Scientist: The target is an N-acetyltransferase from Actinomycetes: MTEIRPVRAADAPRLTGLLAQLGYPGEPGAVAGRLLAVLSSATQQVLIATPAGDSRIDGYVGVERRPPGLEQDERVEITGLVVDSAARRSGVGRALVRAAEQWAVQQGLHTIVVRSNVVRPESHSFYEGIGYRRKSTSHTYRKKV

The starting minibinder is: ERLFDSVLKKMSPRQRAVAYRMEGEAAEEIEKNPKLAKKYEELKKNPKATFKEILNFLMEVFQ

Predicted complex (target, then binder):
């Protein structure tokens, strides 16, 4: 049985390990610093999937309230969805997205968006299978200034 | 003296509240472990302790 709960500071070591497995290695203190920023934010939440008894972290979903702009109204964005490989195909991903959607409704918002990596076709099937529609594809450009 | 005292003026009220909660979550494990307790006292007394040093200590506590 998968339980969903808000992230805690004490989750930082397990999250550091999970992120490294997925190609996002980082110093433990840096992960803890980003977690402090998230926990301090009025507009962000990270939700943790864990088996009963909180024995491990099976995955997480990050969400953020995004302010309105000229082209879009205020909305919730899924900023990251990660499921541990050992917990894959166990319904954890769906539980996390459902929790993200519930969080959005609690914010008074009814539009939720997610950016999925186009190189992962199973991600497209997953989101379409739970009612999301592809809206656009974009590239990220970066310059250090 | 609190764990984040050296960096408090760099922190918003919300960040300070989270920092106090993180320290509270660490307290029981620090009390149980003399090595952690010593390092904790050293960090609290160091006016030059950085965010990185404090957060690395907390990661050691939470592991």
């Amino acid at each position: 049985m998968t339980e969903i709960r808000p992230v805690r500071a004490a989750d930082a070591p397990r999250l550091t390990g999970l992120l490294a497995q997925l190609g996002y290695p980082g110093e433990p203190g840096a992960v803890a610093g980003r977690l402090l920023a998230v926990l301090s934010s009025a507009t962000q939440q990270v939700l943790i999937a864990t088996p009963a008894g909180d024995s491990r972290i099976d995955g997480y979903v990050g969400v953020e309230r995004r302010p309105p702009g000229l082209e879009q109204d205020e909305r919730v964005e899924i900023t990251g969805l990660v499921v541990d490989s050992a917990a894959r195909r166990s319904g954890v991903g769906r539980a996390l997205v459902r929790a993200a959607e519930q969080w959005a409704v609690q914010q008074g918002l009814h539009t939720i968006v997610v950016r999925s990596n186009v190189v992962r076709p199973e991600s497209h099937s997953f989101y379409e299978g739970i009612g999301y529609r592809r809206k656009s594809t974009s590239h990220t450009y970066r310059k250090k200034v | 003296e609190r764990l984040f005292d050296s960096v408090l003026k760099k922190m918003s009220p919300r960040q300070r509240a989270v920092a106090y909660r993180m320290e509270g979550e660490a307290a029981e494990e620090i009390e149980k472990n003399p090595k952690l307790a010593k390092k904790y006292e050293e960090l609290k007394k160091n006016p030059k302790a950085t965010f990185k040093e404090i957060l690395n200590f907390l990661m050691e506590v939470f592991q």

All structures and binding outcomes here are computed predictions rather than measurements.

What does V18A do in the binder's first helix?

Colleague: It is predicted to be advantageous, and becomes the baseline. Val18 rests against the target's Leu36, Leu39 and Ser40, while alanine keeps only the latter two. However, binder Arg21 gains a hydrogen bond to the Leu39 backbone, and binder Glu25 meets target Arg8 and Ala9, although binder Leu55 leaves target Gly29. A smaller side chain may let the helix settle more comfortably.

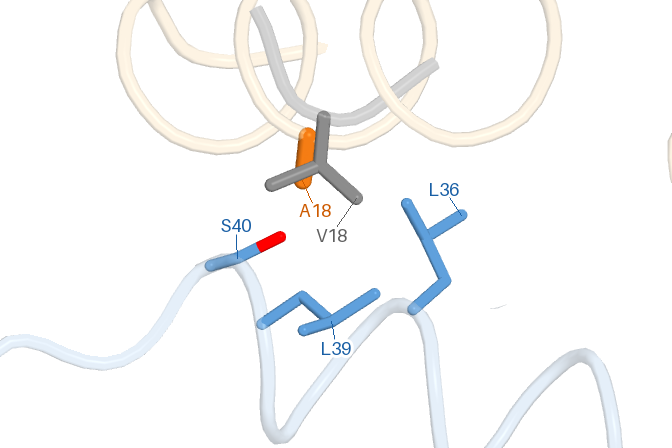
V18A beside target Leu36, Leu39 and Ser40, with the old side chain gray, the new one orange and target residues blue. Throughout, dashed lines are the polar contacts of just the one model drawn; the description keeps to bonds found in a majority of the models.

Scientist: What about M59E, in the third helix?

Colleague: That swap is predicted to be tolerated, leaving the baseline unchanged. Met59 lies against target Ala12, Pro13, Pro28 and Ala32. Glutamate gives up both prolines but hydrogen-bonds to the target backbone at Gly29 and Ala32. Together with added packing elsewhere, that may offset the loss.

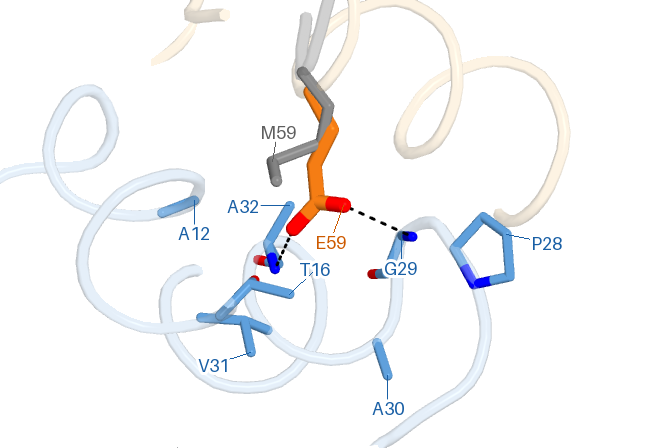
M59E with nearby target residues, including Ala12, Pro28, Gly29 and Ala32.

Scientist: And R14P, in the first helix?

Colleague: Proline is predicted to be tolerated too, and isn't kept. Arg14 reaches target Ser40 and Ala42, whereas proline reaches only Ser40. Binder Met22 and Leu55 pick up target Ala32 and Gly33 respectively, perhaps compensating.

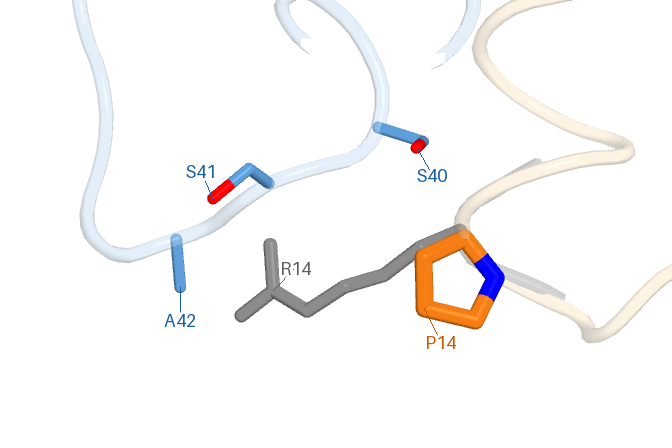
R14P beside target Ser40, Ser41 and Ala42.

Scientist: How does R21I fare, farther along that helix?

Colleague: This variant is predicted to be damaging. Arginine's hydrogen bond to target Leu39 disappears, and isoleucine finds no lasting contact of its own. Extra packing elsewhere apparently isn't enough.

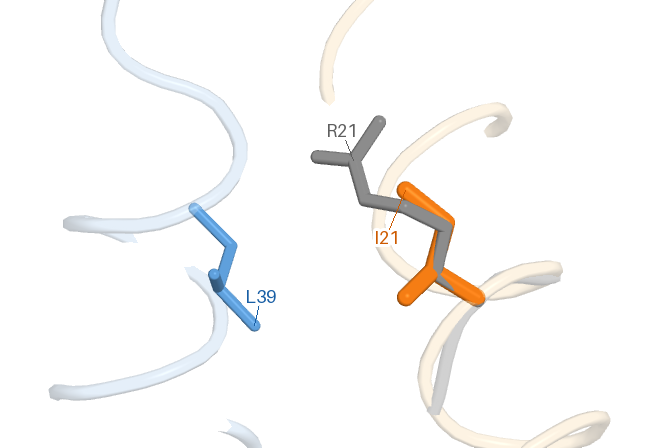
R21I beside target Leu39.

Scientist: What happens with L58F, in the third helix?

Colleague: The prediction is that it's damaging. Neither leucine nor phenylalanine touches the target consistently, and binder Phe51 even gains contact with target Leu36, so the contacts don't explain the result.

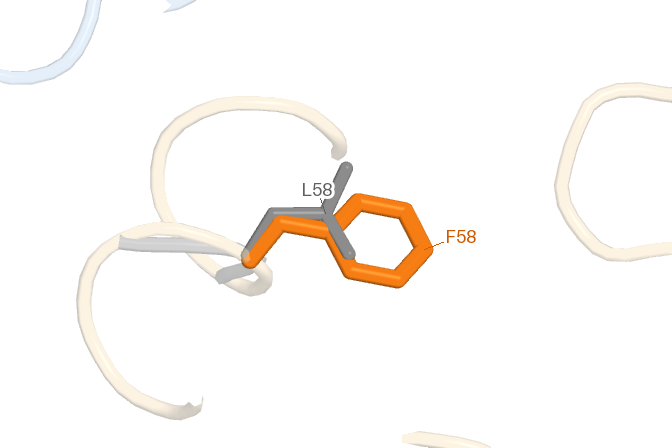
L58F, with no target residue near enough to draw.

Scientist: And F62M, near that helix's end?

Colleague: It is predicted to be severely damaging. Phe62 covers target Ala9, Ala10 and Pro13, but with methionine the binder can't be placed reliably. A broad, rigid ring plausibly suits those small nonpolar residues better than a flexible chain does.

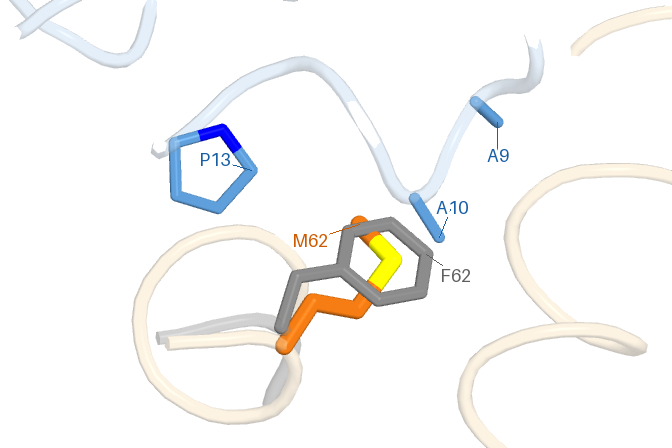
F62M with target Ala9, Ala10 and Pro13.

Scientist: Back in the first helix, what does Q15L do?

Colleague: Leucine there is predicted to be damaging. Gln15 only grazes target Leu36 and Ser40, while leucine sits against both. The added contact doesn't help, and the reason is unclear.

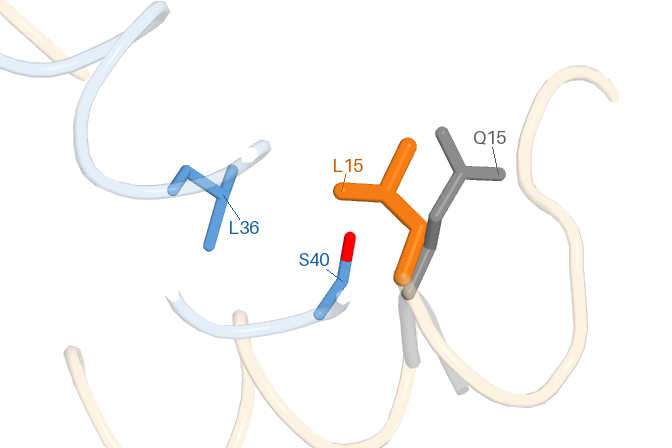
Q15L beside target Leu36 and Ser40.

Scientist: How about M22V, in the same helix?

Colleague: This is also predicted to be damaging. Met22 spans target Ala9 and Leu36, but valine holds only Ala9. Its short, branched side chain probably can't bridge the two target helices.

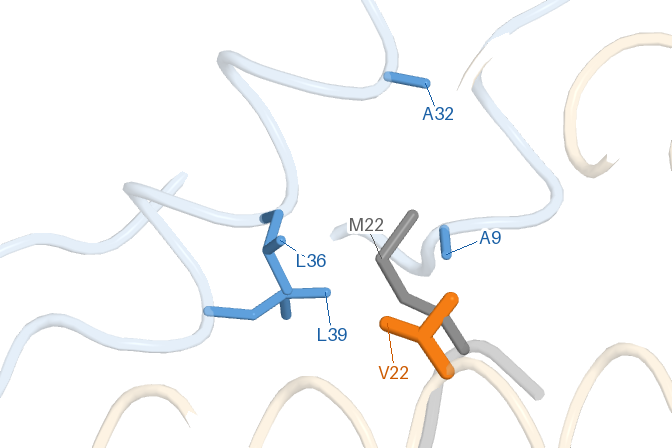
M22V among target Ala9, Ala32, Leu36 and Leu39.

Scientist: What does R21M give?

Colleague: A variant predicted to be tolerated, though not carried forward. Like isoleucine, methionine loses the bond to target Leu39 and has no stable contact, so that loss alone can't explain R21I. Methionine may suit the helix better than beta-branched isoleucine, and this variant also brings binder Phe51 against target Leu36.

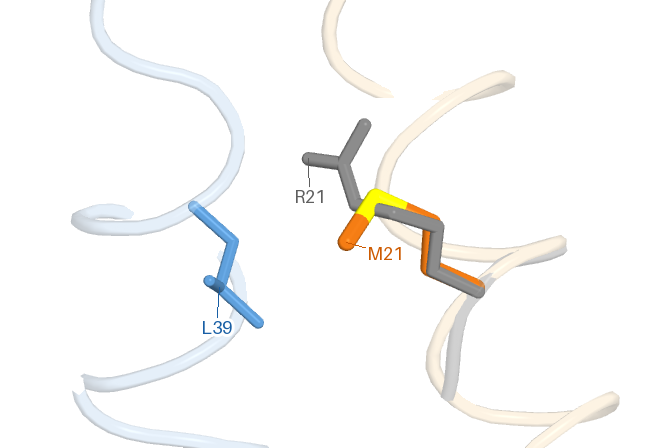
R21M beside target Leu39.

Scientist: And F62W?

Colleague: Tryptophan is predicted to be advantageous, and joins V18A in the baseline. It covers target Ala9, Ala10 and Pro13 as phenylalanine does, perhaps more fully with its larger ring system. Binder Met22, Phe51 and Gln63 gain contact with target Ala32, Leu36 and Pro13 respectively, while binder Arg21 loses its hydrogen bond.

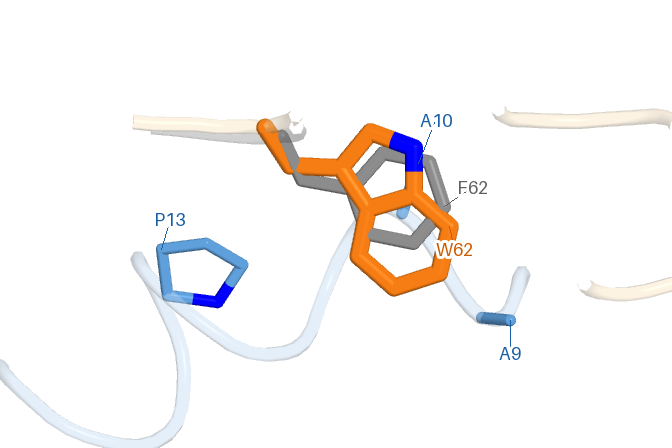
F62W with target Ala9, Ala10 and Pro13.

Scientist: What about F51L, earlier in the third helix?

Colleague: That swap is predicted to be advantageous, so the baseline takes it on. Both side chains lean on target Leu36. Leucine may fit more easily there, but the unchanged contacts don't establish why.

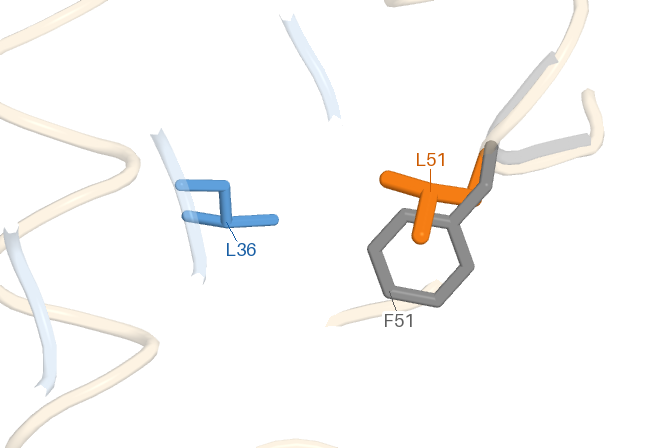
F51L beside target Leu36.

Scientist: How does R14H compare with that baseline?

Colleague: It comes out as damaging in the predictions. Histidine retains arginine's contact with target Ser40 but loses Ala42. Proline does the same without penalty on an earlier baseline, so the missing contact is an incomplete explanation.

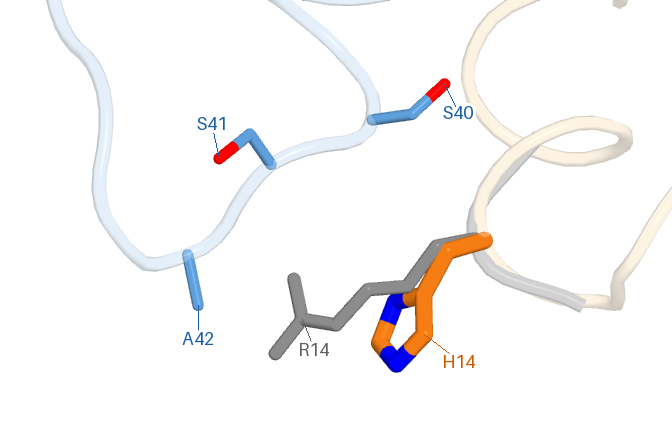
R14H beside target Ser40, Ser41 and Ala42.

Scientist: What of L55F, in the third helix?

Colleague: It is predicted to be neutral, so leucine stays. Leu55 touches target Ala32, and phenylalanine extends to Gly29, Gly33 and Leu36 as well. Binder Gln15 gains target Ser40, but binder Leu51 loses Leu36, so the ring may partly be taking over its neighbour's job.

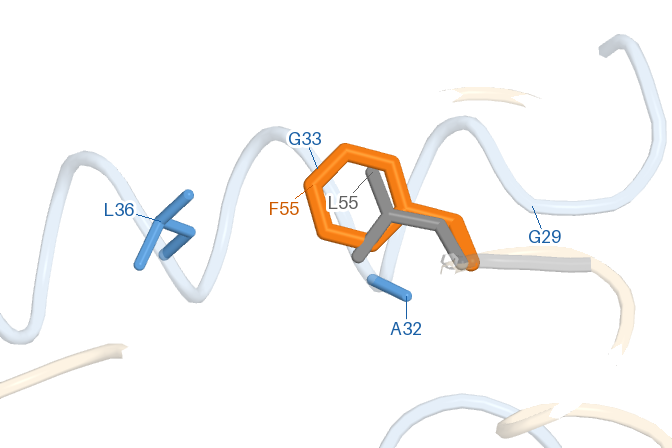
L55F among target Gly29, Ala32, Gly33 and Leu36.

Scientist: And R14W?

Colleague: Tryptophan here is predicted to be damaging. It too keeps target Ser40 and loses Ala42. Since histidine also fares poorly and proline doesn't, aromatic rings may fit awkwardly where this target helix becomes a loop, though the differing baselines limit that comparison.

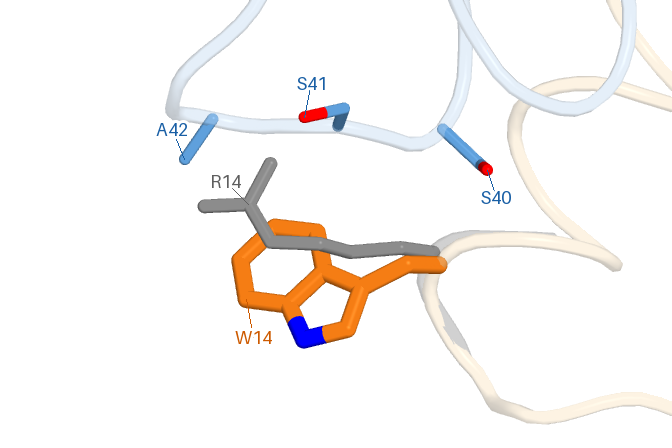
R14W beside target Ser40, Ser41 and Ala42.

Scientist: What does L51Y do?

Colleague: The variant is predicted to be damaging. Tyrosine meets target Leu36, just as leucine does. With leucine ahead of both phenylalanine and tyrosine, this position seems to prefer a smaller aliphatic side chain.

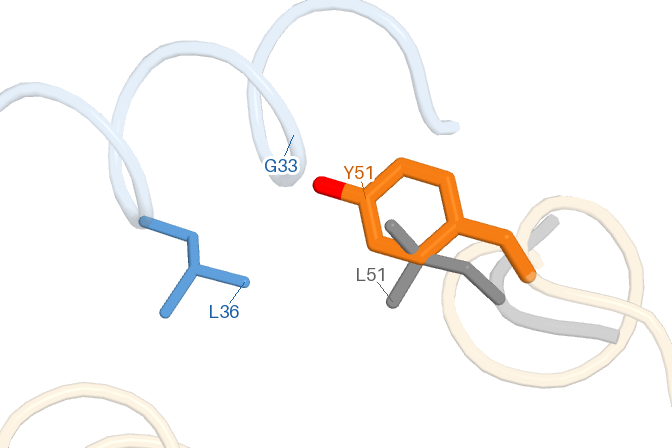
L51Y beside target Gly33 and Leu36.

Scientist: How about N56M, in the same helix?

Colleague: It is predicted to be tolerated, and the baseline stands. Both residues lie against target Pro28. Binder Lys52 loses its salt bridge to target Glu27, and binder Met59 leaves target Gly29, suggesting that neither contact is essential.

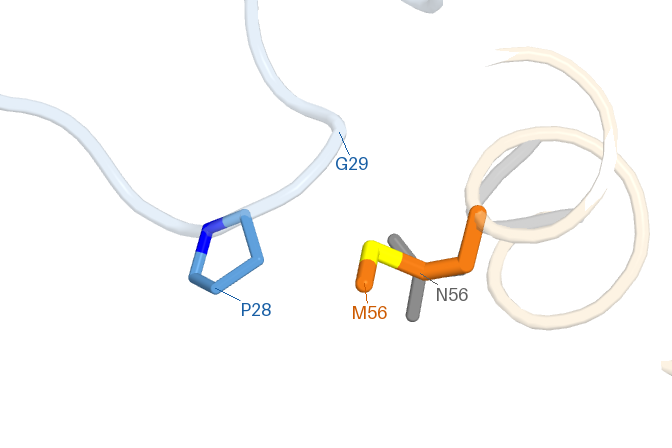
N56M beside target Pro28 and Gly29.

Scientist: Which design ranks best overall?

Colleague: The one carrying V18A, F51L and F62W, which is predicted to be far better than the start and has a confidently modelled interface: ERLFDSVLKKMSPRQRAAAYRMEGEAAEEIEKNPKLAKKYEELKKNPKATLKEILNFLMEVWQ

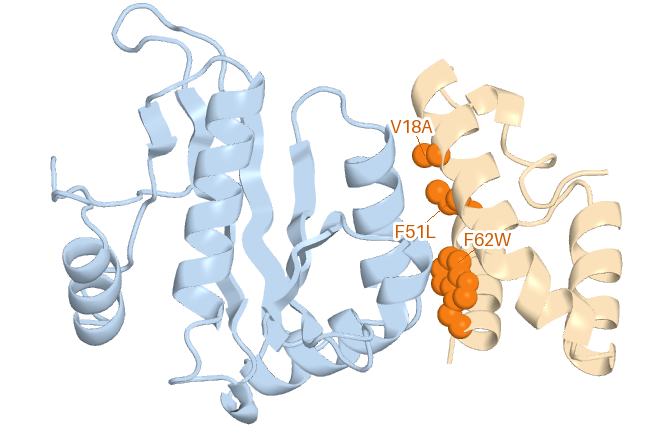
The final complex, with the target pale blue, the binder pale orange and the V18A, F51L and F62W side chains as orange spheres.

Scientist: So what does this target want from a binder?

Colleague: The predictions favor mostly nonpolar side chains, sized to each spot. The clearest preference is a large aromatic at binder position 62, ideally tryptophan, over target Ala9, Ala10 and Pro13. They also favor a small residue at 18 facing target Leu39 and Ser40, methionine's reach at 22, and leucine at 51 against target Leu36. Binder Glu25 adds hydrogen bonds to the target backbone at Ala9 and Ala10, though no swap tests it. Binder positions 55, 56 and 59 contribute packing but each accepts an alternative.

On the binder, the predictions argue against methionine at 62 above all, then aromatics at 14 or 51, valine at 22, isoleucine at 21, leucine at 15 and phenylalanine at 58. Extra contacts alone don't reliably improve predicted binding.